Side-chain substitutions in a nanobody against an Amycolatopsis DUF397 protein

A glycine just past the end of a helix marked the binding site on the target, a DUF397 domain-containing protein from Amycolatopsis. Having no side chain, glycine lets a partner come right up to the backbone. A second helix nearby offered both hydrophobic and polar side chains.

Target sequence: MTTSPPRFADHEFRKAARSEPKQNCVRVARRDGWVEVRDDKLQGRPEYATRALRLTEADFDDYQMAVREGRQQVGHSLETVRRDSDGMYVFRHRDVPSIELEFTFDEVNAFLDGVVKGEFDLSAYAAA

Starting nanobody (VHH) sequence: EVQLVESGGGLVQAGGSLRLSCVASGITLKNNYMAWYRQPPGNERDWVATIFTGYKGYADSVKGRFTVSRDNAKNTLYLQMNSLEPEDTATYYCWDVFLKIWGQGTLVTVSS

Co-folded model of the target and the binder:
């Protein structure tokens, strides 16, 4: 694992296969021990890269296992929580809580479907 | 008020079967991110099974023996447990992951 995240090219970002609508999805790139999570809705804007979440592959894989086990997400490096005030789902890094990505239920649902199907596992990126 | 209520636990001999139910009130379970956990006597809660839309996941110790399912018309989550072993003895809980709601649990005792 490198000591800092690489710069990911746009083509390295994947979305869940279930994310058919072009206007919504969680985008995930992974390489060299690092993962970056972006909001597809910000594509073409400066915020696409600056409002991105960055974490190690190990931490991301721990998050993915927690999803598969139906465990509470608070306390992991990548957190996904439902905001009670409007029902939106917030992705954030526990240690950098000033950066939040906001998604609807349908956007999160598609992303989690990808997680449980292994679409964001390291092997999926090596095969692409 | 949102509640999850488990039932169907009891005493069963090894090799037997039980079907647990988790009835929700105050919410609709359709497509909710749900799991079954179990707490053996004197131990921590262990993950058993997860159901999410069309996904079903199982702990290695229960694969092929347990099946999670959902009946949306009855607003009920099920756990079918077959080929039970003494190691399956535990209090079983249903859990709504995003709403952070546990049921009160139902005790399963598997005698040898």

All the structures and binding effects described here were computed, not measured. Residues are numbered sequentially along each chain, not by an antibody scheme.

In the starting model, the binder's Tyr33, Tyr37, Trp47, Thr50 and Trp95 made hydrogen bonds to the target's backbone from Val67 to that glycine, Gly70. The binder's CDR2 loop met the second helix at Asn109, Leu112 and Val116, while CDR3 reached toward target Thr80 and Tyr89. Each trial made one substitution in the best design so far and was judged against that design.

Trial 1 made p.Ala35Asn in CDR1, where the alanine only grazed target Glu69 and Gly70. Predicted binding was far weaker, and the alanine stayed. The variant could not be placed on the target with confidence, so its contacts were unknown. Asparagine may have been too bulky for a spot so near the target's backbone.

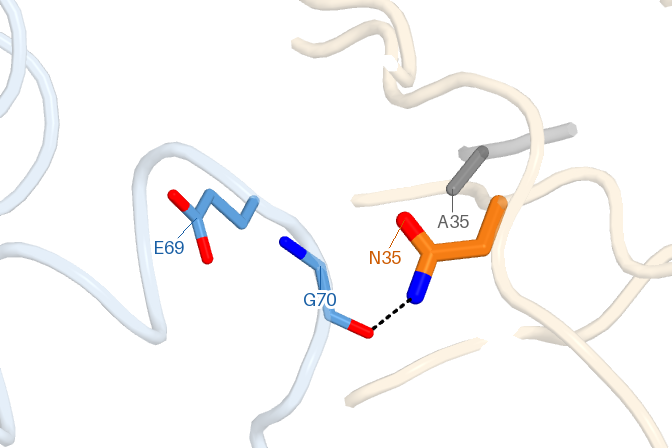
The p.Ala35Asn substitution, with the old side chain in gray, the new one in orange and target Glu69 and Gly70 in blue. Dashes in these pictures mark polar contacts in a single prediction; the discussion ignores those that don't recur across predictions.

In trial 2, p.Val97Arg replaced a CDR3 valine that rested against target Gly70. The variant was predicted to bind worse and was set aside. No reliable arrangement of the complex emerged. A compact hydrophobic side chain plausibly fits over a glycine more neatly than a long, charged one.

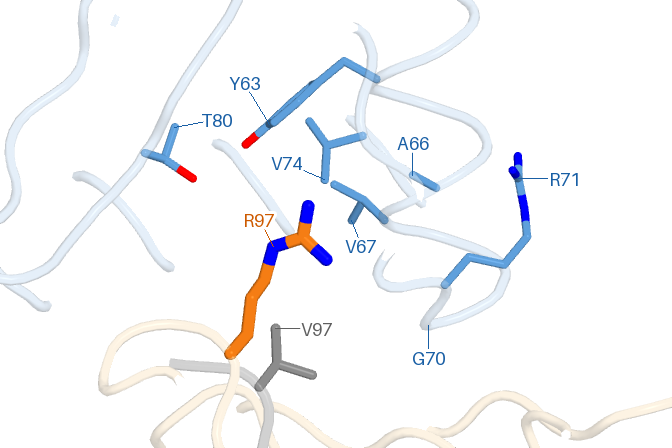
The p.Val97Arg substitution among target residues that include Val67, Gly70, Arg71 and Val74.

Trial 3 returned to the alanine at the edge of target Glu69 and Gly70 with p.Ala35Ser. Predicted binding was stronger, and this became the best design so far. Serine made the same marginal contacts, while binder Lys100 lost its contact with target Gln72, so the contacts did not explain the gain. Perhaps a hydroxyl suited the polar backbone nearby and fitted where the larger asparagine could not.

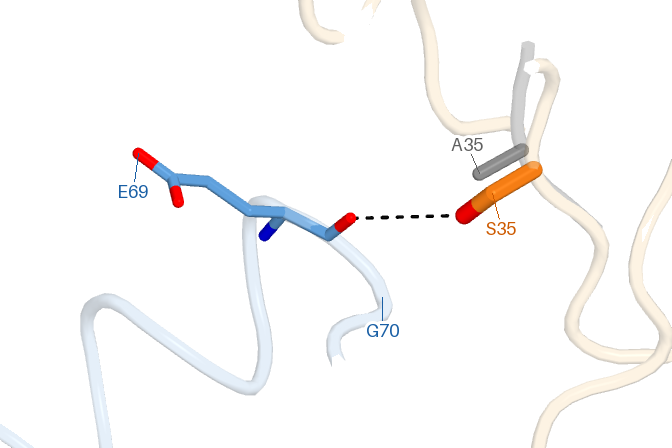
The p.Ala35Ser substitution beside target Glu69 and Gly70.

With Ser35 carried forward, trial 4 tested p.Phe98Ser. This CDR3 phenylalanine lay against target Thr80, Tyr89, Val108 and Leu112. The variant was predicted to bind far worse and was dropped. Its position on the target was uncertain, but a small polar serine would probably leave that largely hydrophobic patch uncovered.

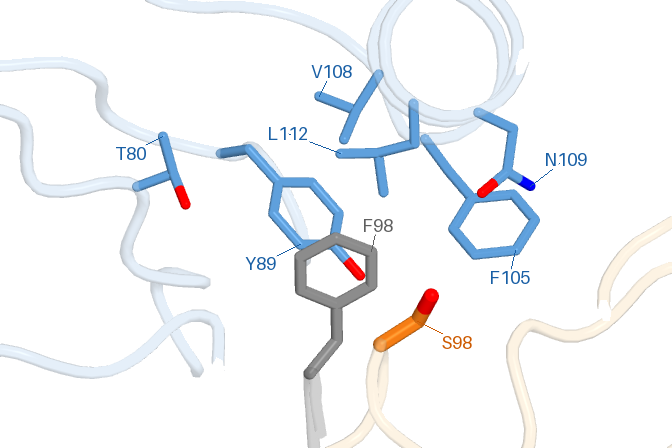
The p.Phe98Ser substitution with target Thr80, Tyr89, Phe105, Val108, Asn109 and Leu112.

Trial 5 introduced p.Lys100Val at a CDR3 lysine that now only brushed target Val81. The result was far weaker predicted binding, so the lysine remained. There was no dependable model of the bound variant, and so slight a contact did not account for the loss. Valine, which branches close to the backbone, may have altered the shape of CDR3.

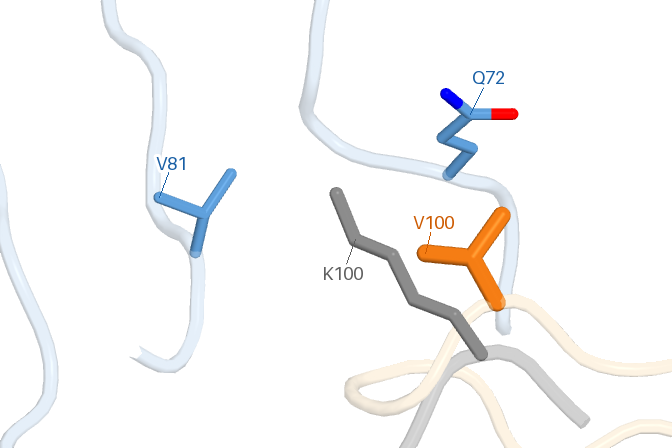
The p.Lys100Val substitution near target Gln72 and Val81.

Trial 6 moved to CDR2 with p.Tyr55Arg. The tyrosine leaned on target Arg68 and Val116 and made a hydrogen bond to the backbone of Arg68. Predicted binding became far weaker, and the substitution was discarded. The complex could not be modelled confidently. Losing the ring was one likely cost, and bringing a positive charge near target Arg68 may have been another.

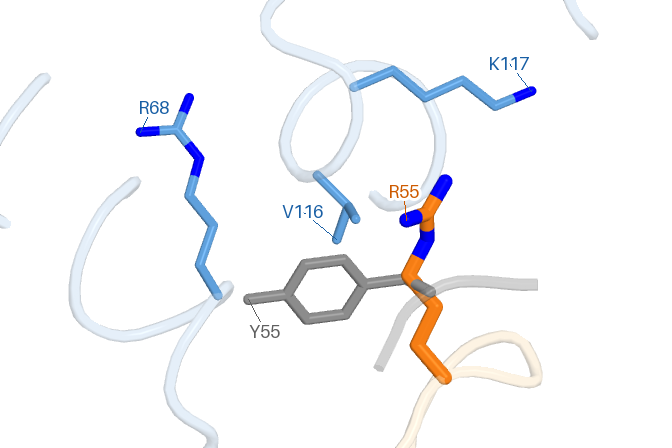
The p.Tyr55Arg substitution with target Arg68, Val116 and Lys117.

In trial 7, p.Tyr55Met exchanged the same tyrosine, lying against target Arg68 and Val116, for an uncharged, flexible side chain. This variant was also predicted to bind far worse and was not kept. It had no well-defined placement. Hydrophobic character alone seemed insufficient here, since methionine has neither a flat ring nor a side-chain hydrogen-bond donor.

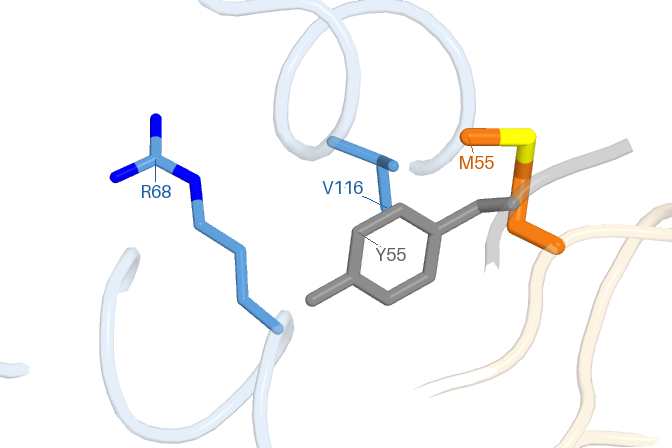
The p.Tyr55Met substitution beside target Arg68 and Val116.

Trial 8 made p.Phe52Gln in CDR2, where the phenylalanine spread across Asn109, Leu112, Asp113 and Val116 on one face of the target's second helix. Predicted binding was much weaker, and phenylalanine was retained. No trustworthy new contacts could be read. A polar amide was presumably a poor cover for the leucine and valine.

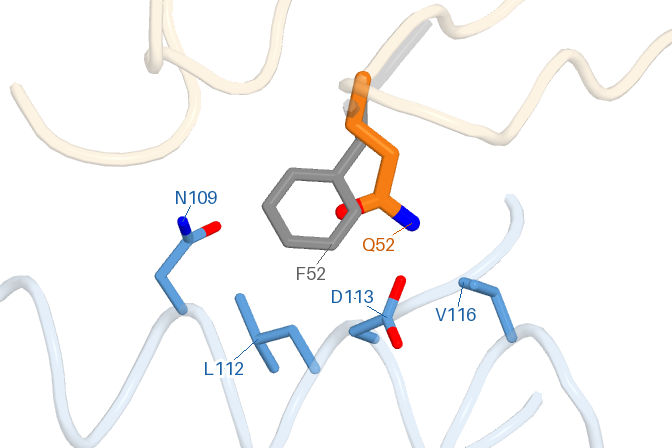
The p.Phe52Gln variant laid onto the earlier design's pose, with target Asn109, Leu112, Asp113 and Val116.

Trial 9 tested p.Thr50Phe. This CDR2 threonine sat against target Glu69 and formed hydrogen bonds to the backbone of Arg68 and Glu69. The variant was predicted to bind far worse, leaving the best design so far unchanged. Its binding geometry was unresolved. Phenylalanine lacks the hydroxyl for those bonds, and its ring probably crowded a close approach between the proteins.

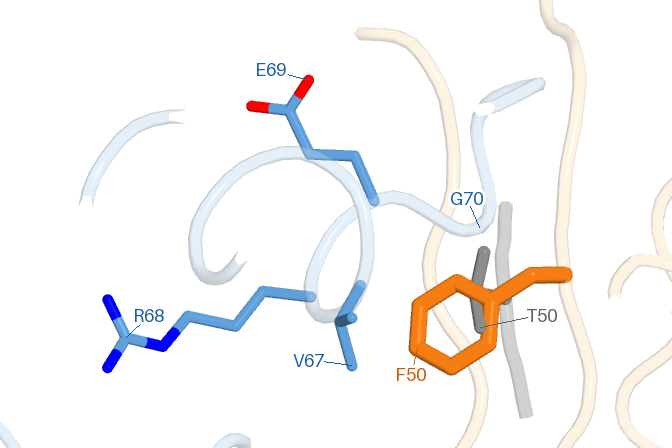
The p.Thr50Phe substitution next to target Val67, Arg68, Glu69 and Gly70.

In trial 10, p.Phe52Tyr added a hydroxyl to the ring covering target Asn109, Leu112, Asp113 and Val116. Far weaker predicted binding followed, and the substitution was rejected. The variant found no convincing position on the target. Being aromatic was apparently not enough: the hydroxyl may have lacked room, or been buried without a partner.

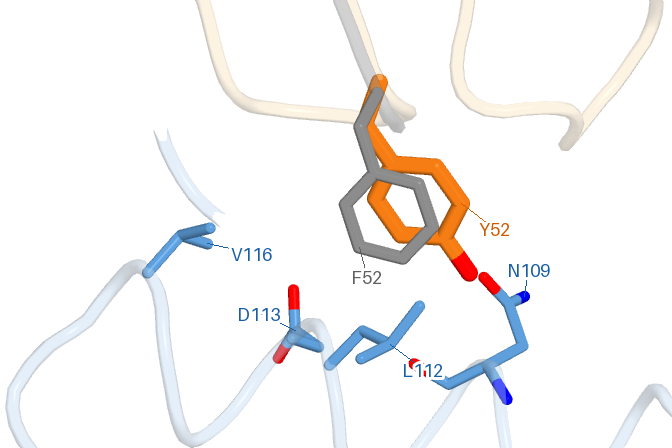
The p.Phe52Tyr variant superimposed on the earlier design's pose, with target Asn109, Leu112, Asp113 and Val116.

Trial 11, p.Phe52Asp, put a short acidic side chain in place of that ring on the same helical face. It too was predicted to bind far worse, and Phe52 stayed. Although the bound structure was uncertain, aspartate would give up hydrophobic contact and might repel target Asp113. Together, the replacements suggested a need for a wholly nonpolar side chain here.

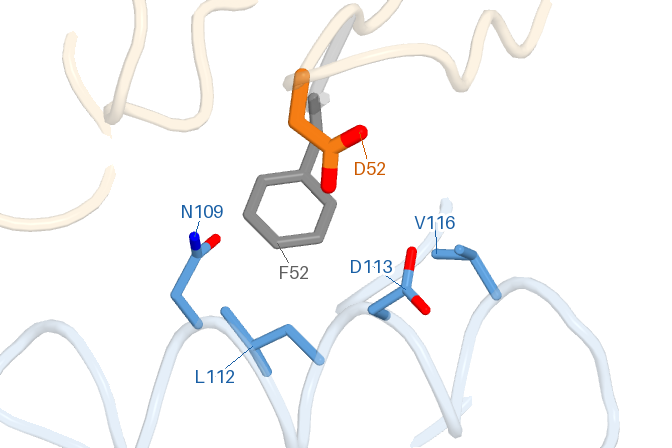
The p.Phe52Asp variant overlaid on the earlier design's pose, with target Asn109, Leu112, Asp113 and Val116.

Trial 12 made p.Lys100Pro at the lysine that skimmed target Val81. Predicted binding was weaker, though the loss was smaller than with valine, and the lysine was kept. Again there was no reliable complex to inspect. Proline and valine both restrict the backbone and remove a charge, so either loop shape or charge could have mattered.

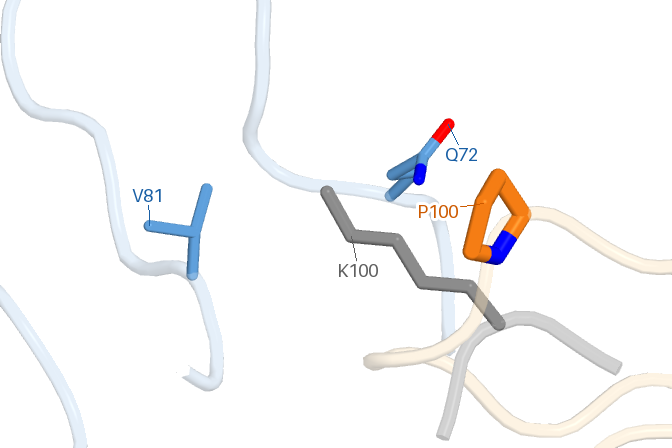
The p.Lys100Pro substitution near target Gln72 and Val81.

In trial 13, p.Tyr55Phe preserved the ring that met target Arg68 and Val116 and removed its hydroxyl. The variant was predicted to bind far worse and was abandoned. It could not be positioned with any certainty. Because only the hydroxyl differed, the result pointed to a role for hydrogen bonding, such as tyrosine's bond to the Arg68 backbone. Taken with arginine and methionine, it suggested that this position needed a ring and a donor together.

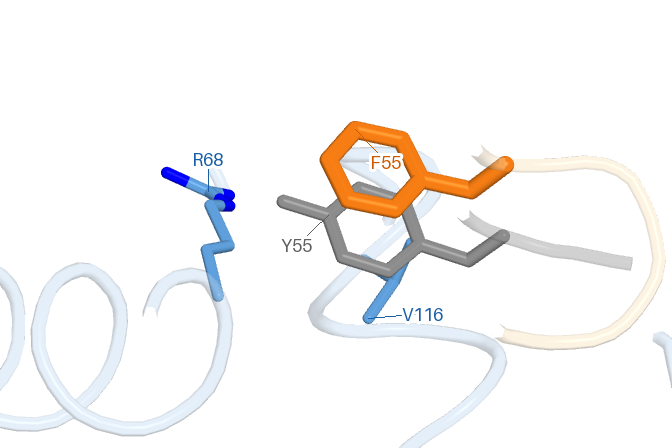
The p.Tyr55Phe substitution beside target Arg68 and Val116.

Trial 14 tested p.Thr53Ser in CDR2. In the best design so far, this threonine made only glancing contact with target Arg18, Asn109 and Asp113. Predicted binding was about the same, and the substitution was not adopted. Serine formed a hydrogen bond to Arg18, but such a bond may do little more than replace one to water.

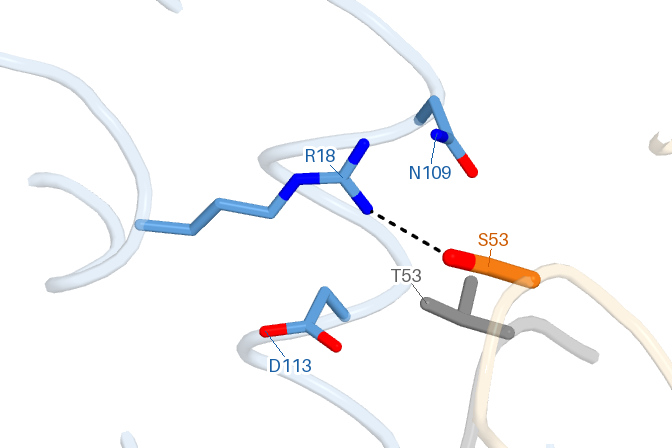
The p.Thr53Ser substitution with target Arg18, Asn109 and Asp113.

Trial 15 made p.Thr53His at the same threonine, on the fringe of target Arg18, Asn109 and Asp113. The variant was predicted to bind far better and became the best design so far. Histidine settled against Arg18 and Asp113 and made a hydrogen bond to Asn109. Elsewhere, binder Phe98 gained contact with target Phe105, while binder Leu99 lost contact with target Arg82. The larger polar ring probably filled a space that threonine and serine were too short to span.

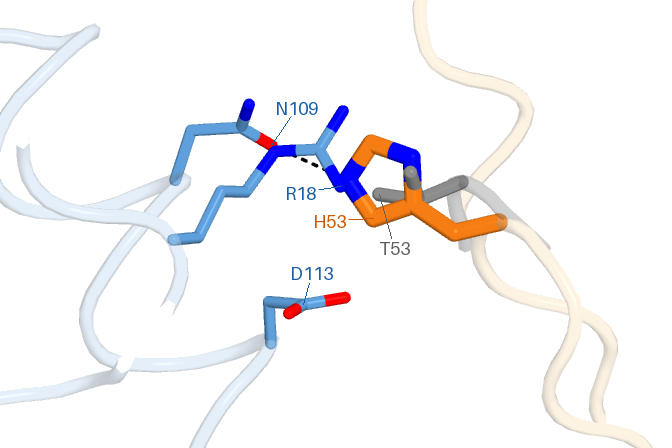
The p.Thr53His substitution with target Arg18, Asn109 and Asp113.

Trial 16 added p.Tyr55Trp to the design carrying Ser35 and His53. There the tyrosine still lay against target Arg68 and Val116, though without its earlier hydrogen bond. Predicted binding was stronger, and tryptophan was carried forward. It kept those contacts and made a hydrogen bond to the backbone of Val116, while binder Thr50 lost its bond to the backbone of target Glu69. Like tyrosine, tryptophan combines an aromatic surface with a donor, and its broader ring system may have placed that donor more favorably.

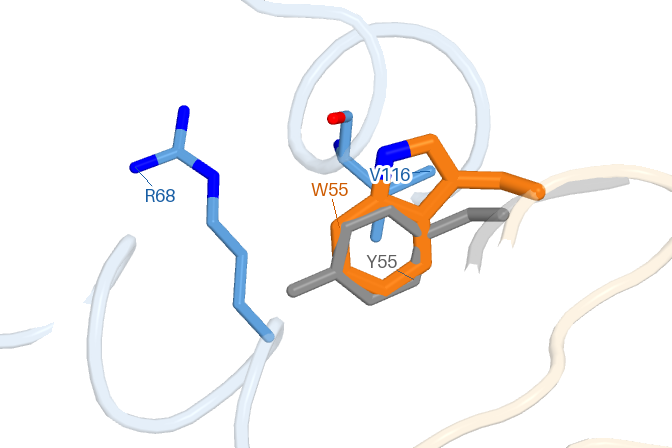
The p.Tyr55Trp substitution beside target Arg68 and Val116.

In trial 17, p.Tyr33Leu replaced a CDR1 tyrosine that touched target Val67, Gly70 and Leu112 and made a hydrogen bond to the backbone of Val67. The variant was predicted to bind worse, so the tyrosine stayed. Leucine still met Val67 but lost the bond and the other contacts. Binder Asn31 gained contact with target Phe105 and, through its own backbone, a hydrogen bond to target Asn109. These gains apparently did not make up for a side chain that had bridged the two helices.

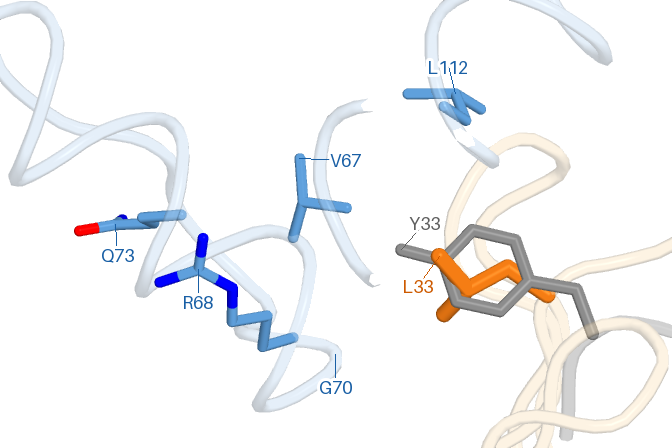
The p.Tyr33Leu substitution with target Val67, Arg68, Gly70, Gln73 and Leu112.

The best design overall was p.Ala35Ser + p.Thr53His + p.Tyr55Trp. It was predicted to bind far better than the starting nanobody, and its interface was modelled with confidence. In that model, binder Ser35 made a hydrogen bond to the backbone of target Glu69, which had not appeared when the serine was introduced.

Final sequence: EVQLVESGGGLVQAGGSLRLSCVASGITLKNNYMSWYRQPPGNERDWVATIFHGWKGYADSVKGRFTVSRDNAKNTLYLQMNSLEPEDTATYYCWDVFLKIWGQGTLVTVSS

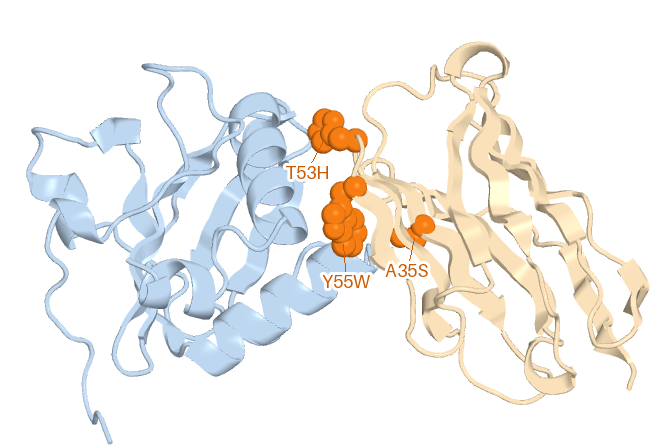
The whole final complex, with the target in pale blue, the binder in pale orange and the side chains from p.Ala35Ser + p.Thr53His + p.Tyr55Trp as orange spheres.

Against this target, the predictions favored a binder that made hydrogen bonds to the backbone from Val67 to Gly70. The binder's Tyr33, Ser35, Tyr37, Thr50 and Trp95 supplied them, with Trp47 and a compact Val97 lying alongside, although Tyr37, Trp47 and Trp95 were never varied. Along the second helix, the predictions favored rings matched to their surroundings. These were nonpolar phenylalanines at binder positions 52 and 98 around target Leu112, histidine at 53 among target Arg18, Asn109 and Asp113, and an aromatic donor at 55, preferably tryptophan, against target Arg68 and Val116.

The predictions disfavored extra bulk beyond a small hydroxyl side chain at binder positions 35 and 50, polar groups at 52 and 98, arginine at 97, leucine at 33, and a side chain lacking either the ring or the donor at 55. They also favored keeping Lys100 over valine or proline, even though it made little contact with the target.